Designing a minibinder against a bacterial DUF2442 domain-containing protein

Target sequence: MNFSTIEIETPDIVQVAINEEDLTVELSDGRTITVPIAWFPRLVHATERERANWRLIAGGKGIHWPDLDEDISVQALILGKPSQESPESLKKWLDSHKKKT

Starting binder sequence: ERRNRLEVRRRLSEDGRYLVLDARVRNPDGEKLEYFNAQQEVDPSLSEAEILAKQRRMARRNVARYADKIEAALAQ

In silico complex, binder last:
Amino acid sequence: MNFSTIEIETPDIVQVAINEEDLTVELSDGRTITVPIAWFPRLVHATERERANWRLIAGGKGIHWPDLDEDISVQALILGKPSQESPESLKKWLDSHKKKT
Amino acid sequence: ERRNRLEVRRRLSEDGRYLVLDARVRNPDGEKLEYFNAQQEVDPSLSEAEILAKQRRMARRNVARYADKIEAALAQ
């Protein structure tokens, strides 16, 4: 029988790099993953400052952008999963976000 | 002559939790042509010398990662 604490752990994020085209994360297991920023439309519509303003969450298993209310998990990056946000949700967020800025 | 310039800034975040790298290419009028940001979490057990070494390595690695974009922007 087995396992009291066996979980398949995703690695932790050790670095995040971002520009207007790409999001790149370096992982504790030595992998580097680069995805187009277009996978996450809120990041596309963000300013330079807003894209840079993030923090690690969930013990390094996720990235949170407070200005955008956007989260990206390590699991989603490893699985190659872009944002699942509907166009209606994105439009609503855009309307609200532009009022704040 | 007057040329586009690469500006690389290395710092610790205000809360001391992240090593932060900002890199910009600007034309002579100050207009940004290229930009990236990279940040990594600071291990609190590192000495000042170890932190400085990590900052230097971080800058080299990230400038290399974006080298083609930086070179294209400098040549504009």

All structures and binding effects here are computed predictions, not experimental measurements.

Trial 1 makes Ala38Val/Gln39Glu/Gln40Met in the third strand of the starting binder, the initial template. Ala38 rests on target Ala17 and Gln40 on target Gln15. Gln39 pairs backbone to backbone with target Val16, hydrogen-bonds to the backbone of target Ala52 and lies against target Trp54. The calculation strongly disfavors the variant and finds no reliable binding mode. Added bulk or charge may disturb the strand pairing, though no single mutation can be blamed.

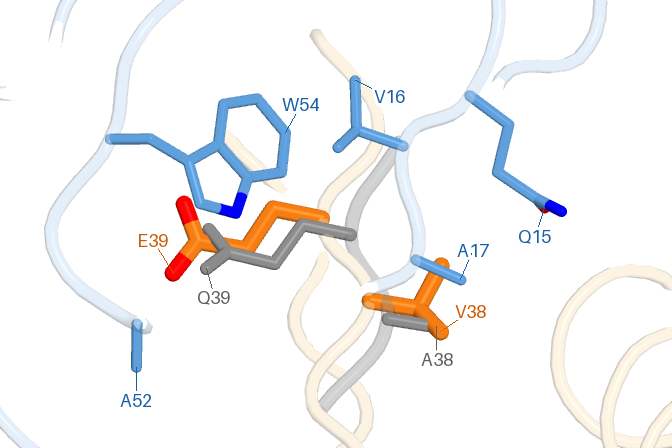
Gln39Glu and Ala38Val near target Val16, Ala17 and Trp54, with old side chains gray, new ones orange and target residues blue. These views use one predicted model apiece and draw its polar contacts as dashes; the text follows the consensus of the predictions, so the two can differ.

Trial 2 introduces Phe36Leu/Gln40Asn/Tyr66Ile. Phe36 grazes target Ile18 and Asn19, Gln40 leans on target Gln15, and Tyr66, in the binder's helix, covers target Ala17. Predicted binding is much weaker. Leu36 remains peripheral and Asn40 adds a hydrogen bond to the backbone of target Val14, but Ile66 loses touch with the target. Losing the aromatic cover may outweigh the new bond.

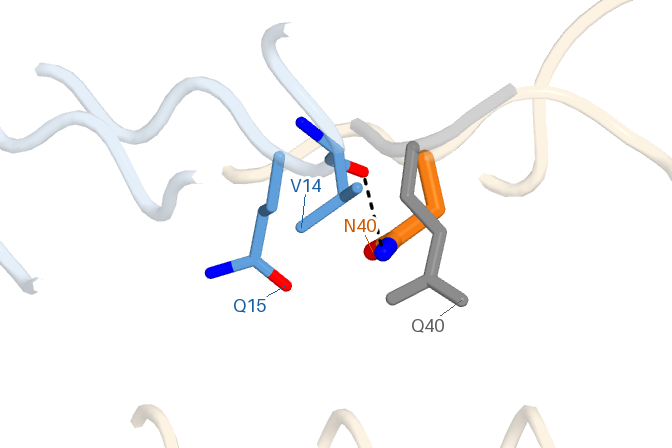
Gln40Asn beside target Val14 and Gln15.

Trial 3 combines Glu34Arg/Arg61Phe. Glu34, in the third strand, only brushes target Asn19, while helix residue Arg61 forms a salt bridge with target Glu26. The predicted effect is strongly negative, with no dependable complex. Phenylalanine cannot pair with a carboxylate, a plausible cost, although the charge reversal at 34 could also contribute.

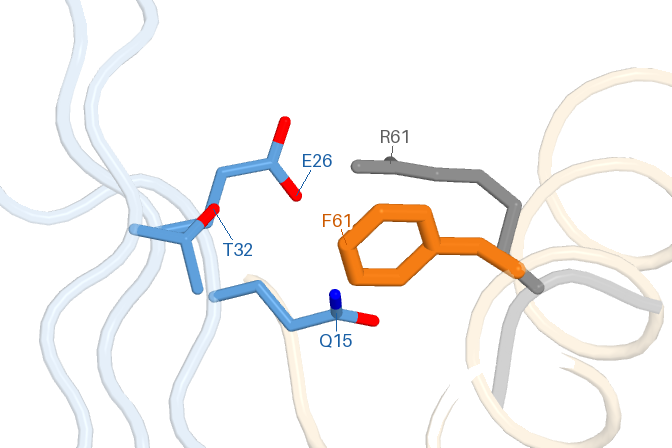
Arg61Phe with target Gln15, Glu26 and Thr32.

Trial 4 tests Glu34Ile/Glu41Gln, replacing the glutamates that skim target Asn19 and rest on target Leu56, respectively. This variant underperforms in silico. Ile34 makes no lasting contact and Gln41 still lies against target Leu56, so the contacts do little to explain the decline.

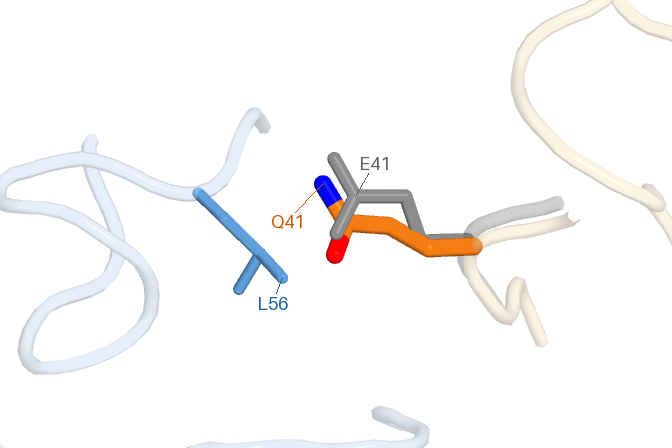
Glu41Gln next to target Leu56.

Trial 5 makes Tyr35Arg/Lys69Arg. Tyr35, in the third strand, lies against target Glu48, and helix residue Lys69 forms a salt bridge with target Glu21. Predicted binding is sharply reduced. Yet Arg69 keeps that bridge, and Arg35 pairs with target Glu20 and Glu48. Arg35 also approaches target Arg51, so repulsion or loss of the ring may offset these gains. Extra salt bridges do not guarantee a better design.

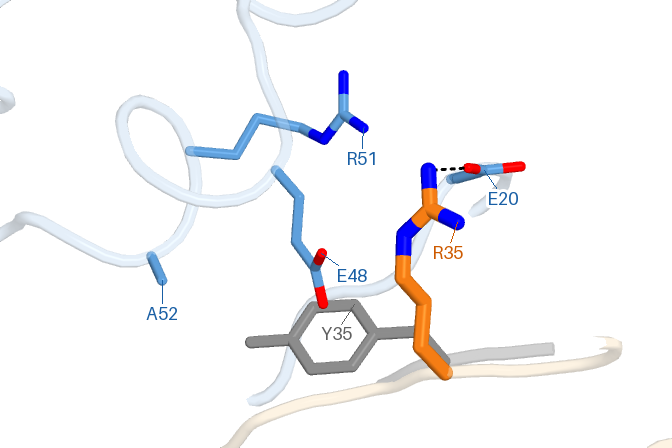
Tyr35Arg among target Glu20, Glu48, Arg51 and Ala52.

Trial 6 brings together Arg24His/Tyr35Phe/Ala38Asn. Arg24, in the second strand, forms a salt bridge with target Glu48, which Tyr35 also touches, and Ala38 meets target Ala17. The variant is heavily disfavored by the calculation, and its placement is uncertain. Removing a charge and a hydroxyl near target Glu48 may hurt, as may crowding at 38.

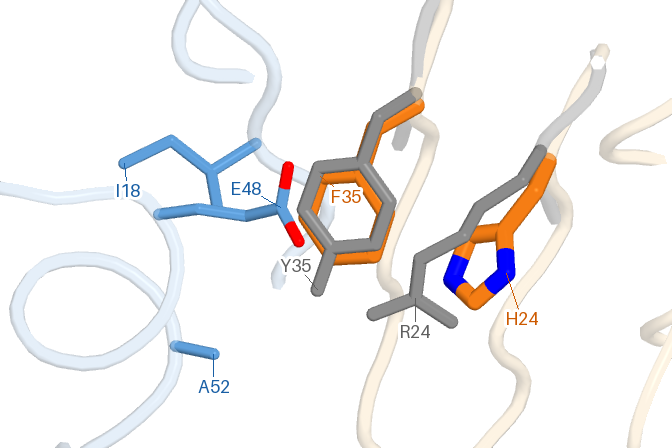
Tyr35Phe and Arg24His, laid onto the template's pose, with target Ile18, Glu48 and Ala52.

Trial 7 introduces Lys32Ala/Gln39Gly/Arg65Leu. Loop residue Lys32 forms a salt bridge with target Glu48, and Gln39 contacts target Val16, Ala52 and Trp54. Helix residue Arg65 lies on target Thr24 and pairs with target Glu26. Predicted binding is improved, and this design becomes the template. Both salt bridges disappear, but Gly39 keeps the backbone pairing with target Val16 and Leu65 still covers target Thr24. Elsewhere, binder Asn37 gains a hydrogen bond to target Trp54, binder Gln40 gains one to target Gln15, and binder Tyr18 reaches target Arg55. Removing the side chain at 39 may let the strands settle together, though the credit belongs to the set.

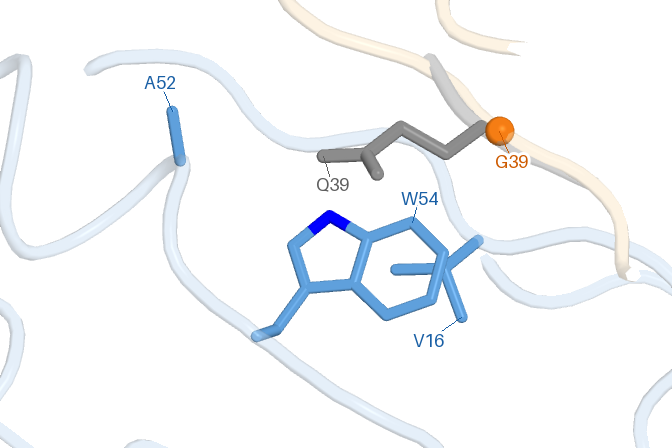
Gln39Gly with target Val16, Ala52 and Trp54.

Trial 8 applies Arg17Lys/Leu65Ala/Tyr66Phe to the new template. Loop residue Arg17 lightly touches target Leu56, Leu65 covers target Thr24, and Tyr66 spans target Ala17 and Asn19. The predicted effect is negative. Lys17 and Ala65 make no persistent contact, and Phe66 retains only target Ala17. The trimmed helix side chains probably cover too little of the target's sheet.

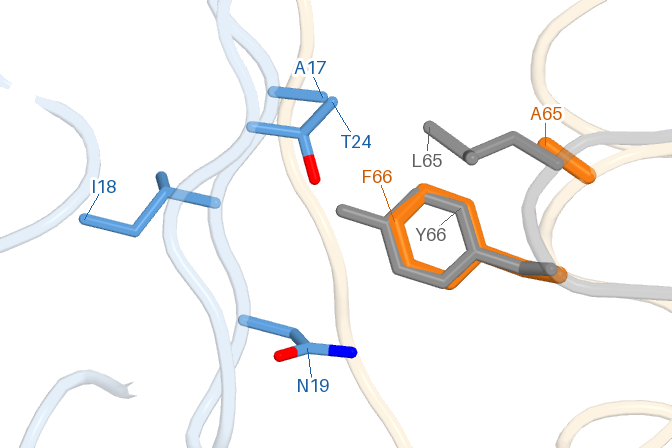
Tyr66Phe and Leu65Ala with target Ala17, Ile18, Asn19 and Thr24.

Trial 9 tests Tyr18Glu/Lys54Arg/Asn62Phe. Tyr18, in the second strand, lies across target Trp54, Arg55 and Leu56, hydrogen-bonding to the Leu56 backbone. In the binder's helix, Lys54 has no regular partner and Asn62 hydrogen-bonds to target Gln15. The variant underperforms badly in silico, yielding no credible binding mode. Glutamate is a poor match for a largely hydrophobic patch, and phenylalanine cannot replace asparagine's hydrogen bond; either could be responsible.

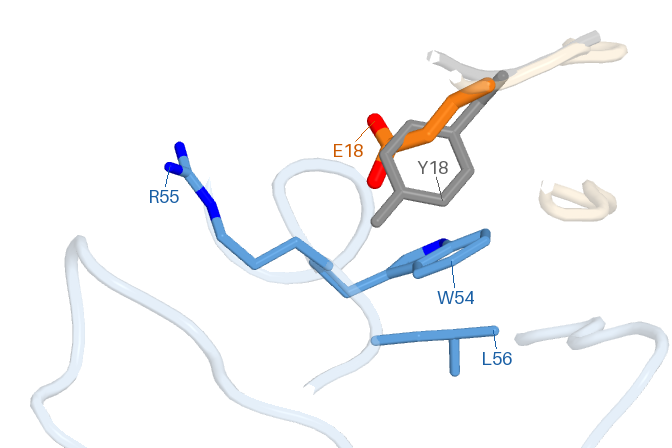
Tyr18Glu near target Trp54, Arg55 and Leu56.

Trial 10 pairs Tyr35His/Asn62Leu, changing the ring against target Glu48 and the amide bonded to target Gln15. Predicted binding is far weaker. His35 keeps its contact with target Glu48 and adds a hydrogen bond, whereas Leu62 no longer engages the target. The lost polar contact at 62 is a likely cause, but the smaller ring at 35 may matter too.

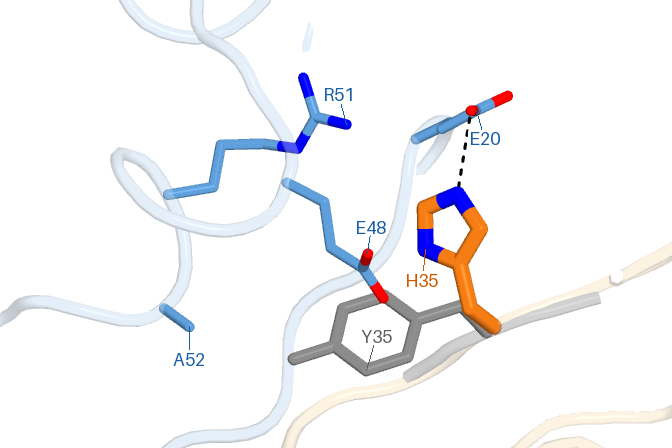
Tyr35His with target Glu20, Glu48, Arg51 and Ala52.

Trial 11 makes Gln40Lys/Lys69Leu. Gln40 both touches and hydrogen-bonds to target Gln15, and Lys69 pairs with target Glu21. The calculation strongly disfavors the pair and cannot place the binder with confidence. Leucine offers no charge to that acidic loop, while lysine lacks the amide that may suit position 40.

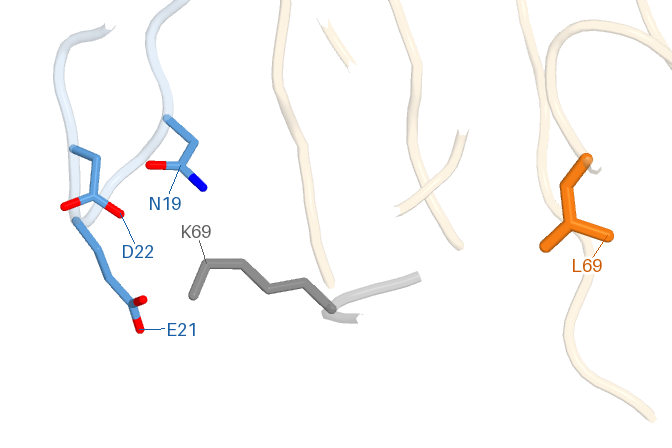
Lys69Leu, laid onto the template's pose, with target Asn19, Glu21 and Asp22.

Trial 12 introduces Glu41Pro/Arg61Lys. Glu41 rests on target Leu56, and Arg61 lies against target Glu26 in a salt bridge. The variant outperforms the template in silico and replaces it. Pro41 contacts target Val14 as well as Leu56, while Lys61 preserves the bridge. Proline's nonpolar ring plausibly suits these hydrophobic side chains better than glutamate or glutamine does, although the two mutations are not tested separately.

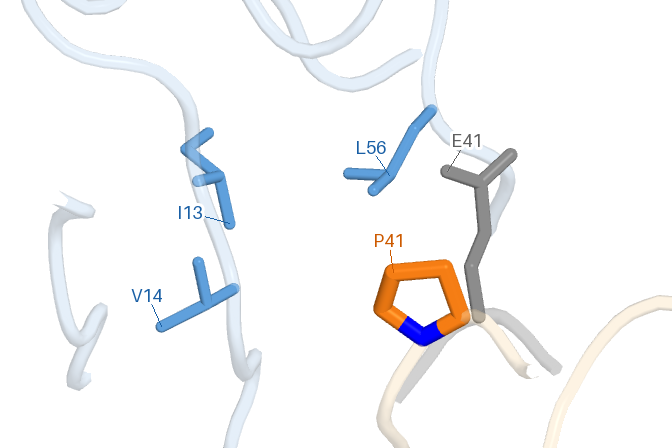
Glu41Pro with target Ile13, Val14 and Leu56.

Trial 13 combines Asn37Ile/Lys69Arg. Asn37, in the third strand, pairs through its backbone with target Ile18, touches target Ala52 and hydrogen-bonds to target Trp54. Lys69 bridges to target Glu21. Predicted binding is greatly reduced, and no trustworthy complex emerges. Isoleucine has no side-chain hydrogen-bonding group and may crowd the paired strands. However, Lys69Arg also appears in trial 5, so it cannot be assumed harmless.

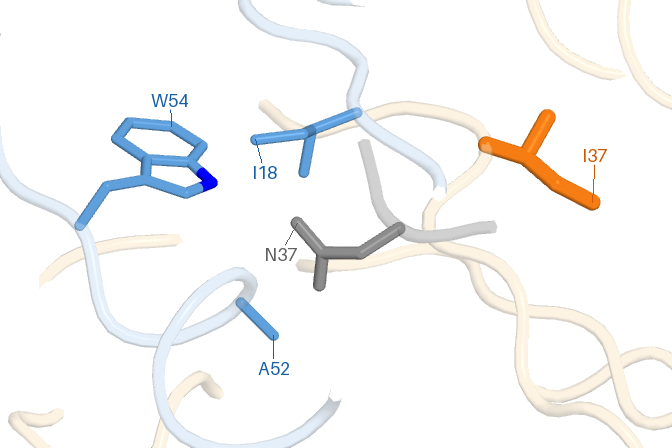
Asn37Ile, laid onto the template's pose, with target Ile18, Ala52 and Trp54.

Trial 14 tests Glu34Val/Asn62Val/Leu65Lys. Glu34 sits at the fringe by target Asn19, Asn62 bonds to target Gln15, and Leu65 covers target Thr24. The predicted effect is large and negative, leaving the binder's position unresolved. As in trials 9 and 10, a nonpolar residue replaces Asn62, suggesting that its hydrogen bond matters, though the other mutations cloud that inference.

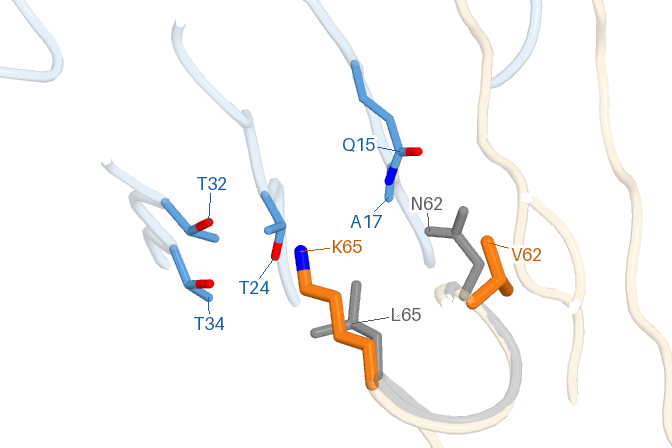
Leu65Lys and Asn62Val, laid onto the template's pose, with target Gln15, Ala17 and Thr24.

Trial 15 makes Pro41Ala/Leu65Tyr. Pro41 nestles against target Val14 and Leu56, and Leu65 against target Thr24. Predicted binding is weaker. Tyr65 keeps that contact and adds hydrogen bonds to target Thr24 and Thr34, but Ala41 scarcely reaches proline's partners. The new bonds may not repay the lost hydrophobic contact.

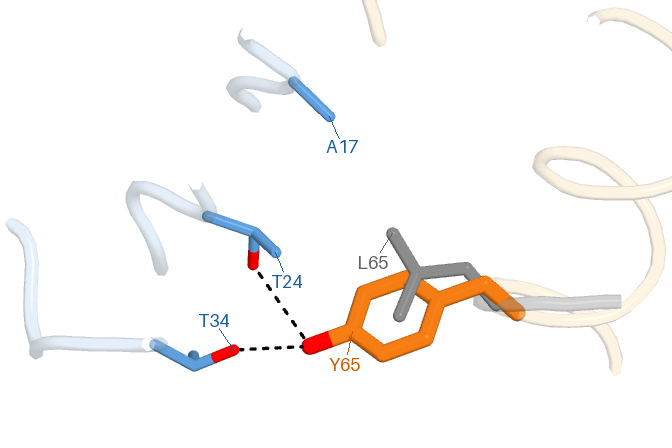
Leu65Tyr with target Ala17, Thr24 and Thr34.

Trial 16 introduces Glu34Met/Ala38Gln/Tyr66Ser. Glu34 grazes target Asn19 and Ala38 meets target Ala17. Tyr66 covers both of those target residues and hydrogen-bonds to the backbone of target Ile18. The variant is strongly disfavored by the calculation, with no convincing bound arrangement. Serine is probably too short to stand in for tyrosine, and glutamine may be too large at 38.

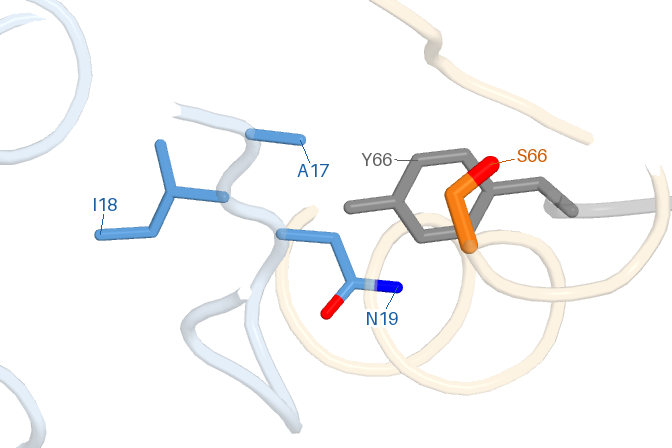
Tyr66Ser, laid onto the template's pose, with target Ala17, Ile18 and Asn19.

The best design overall is the template from trial 12, carrying Lys32Ala/Gln39Gly/Glu41Pro/Arg61Lys/Arg65Leu. Its interface is modelled with confidence, and its predicted binding is much stronger than the starting binder's.

Final binder sequence: ERRNRLEVRRRLSEDGRYLVLDARVRNPDGEALEYFNAGQPVDPSLSEAEILAKQRRMARKNVALYADKIEAALAQ

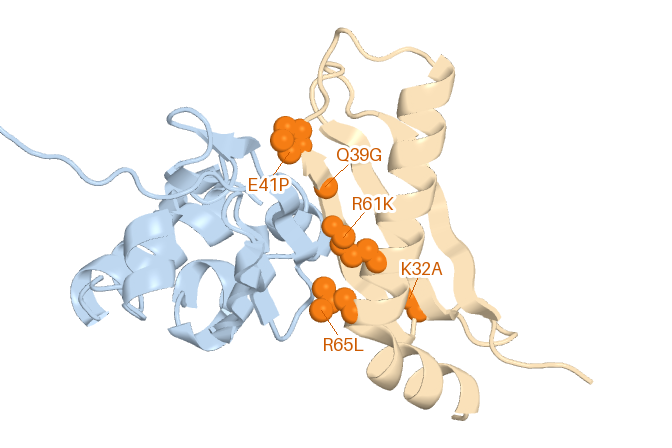
The final complex, with the target pale blue, the binder pale orange and side chains that differ from the start as orange spheres.

The predictions favor a binder whose third strand pairs with target Val16 and Ile18, using Gly39 and Asn37. Along that strand they favor a small Ala38 against target Ala17, asparagine's hydrogen bond to target Trp54, Gln40 against target Gln15, and a compact nonpolar Pro41 on target Val14 and Leu56. Binder tyrosines supply broad contacts: Tyr18 on target Trp54 and Leu56, Tyr35 on target Glu48, and Tyr66 on target Ala17 and Asn19. From the helix, the preferred partners are polar Asn62 for target Gln15, medium-sized nonpolar Leu65 for target Thr24, and lysines at 61 and 69 for target Glu26 and Glu21.

The calculations argue against enlarging binder position 38, replacing those tyrosines, or putting nonpolar residues at 37, 61, 62 or 69. Every variant that replaces binder Glu34 also fares worse, despite its marginal contact. Because the mutations always come in groups, these preferences are inferences, but they suggest that close fit around the paired strands matters more than accumulating salt bridges or hydrogen bonds.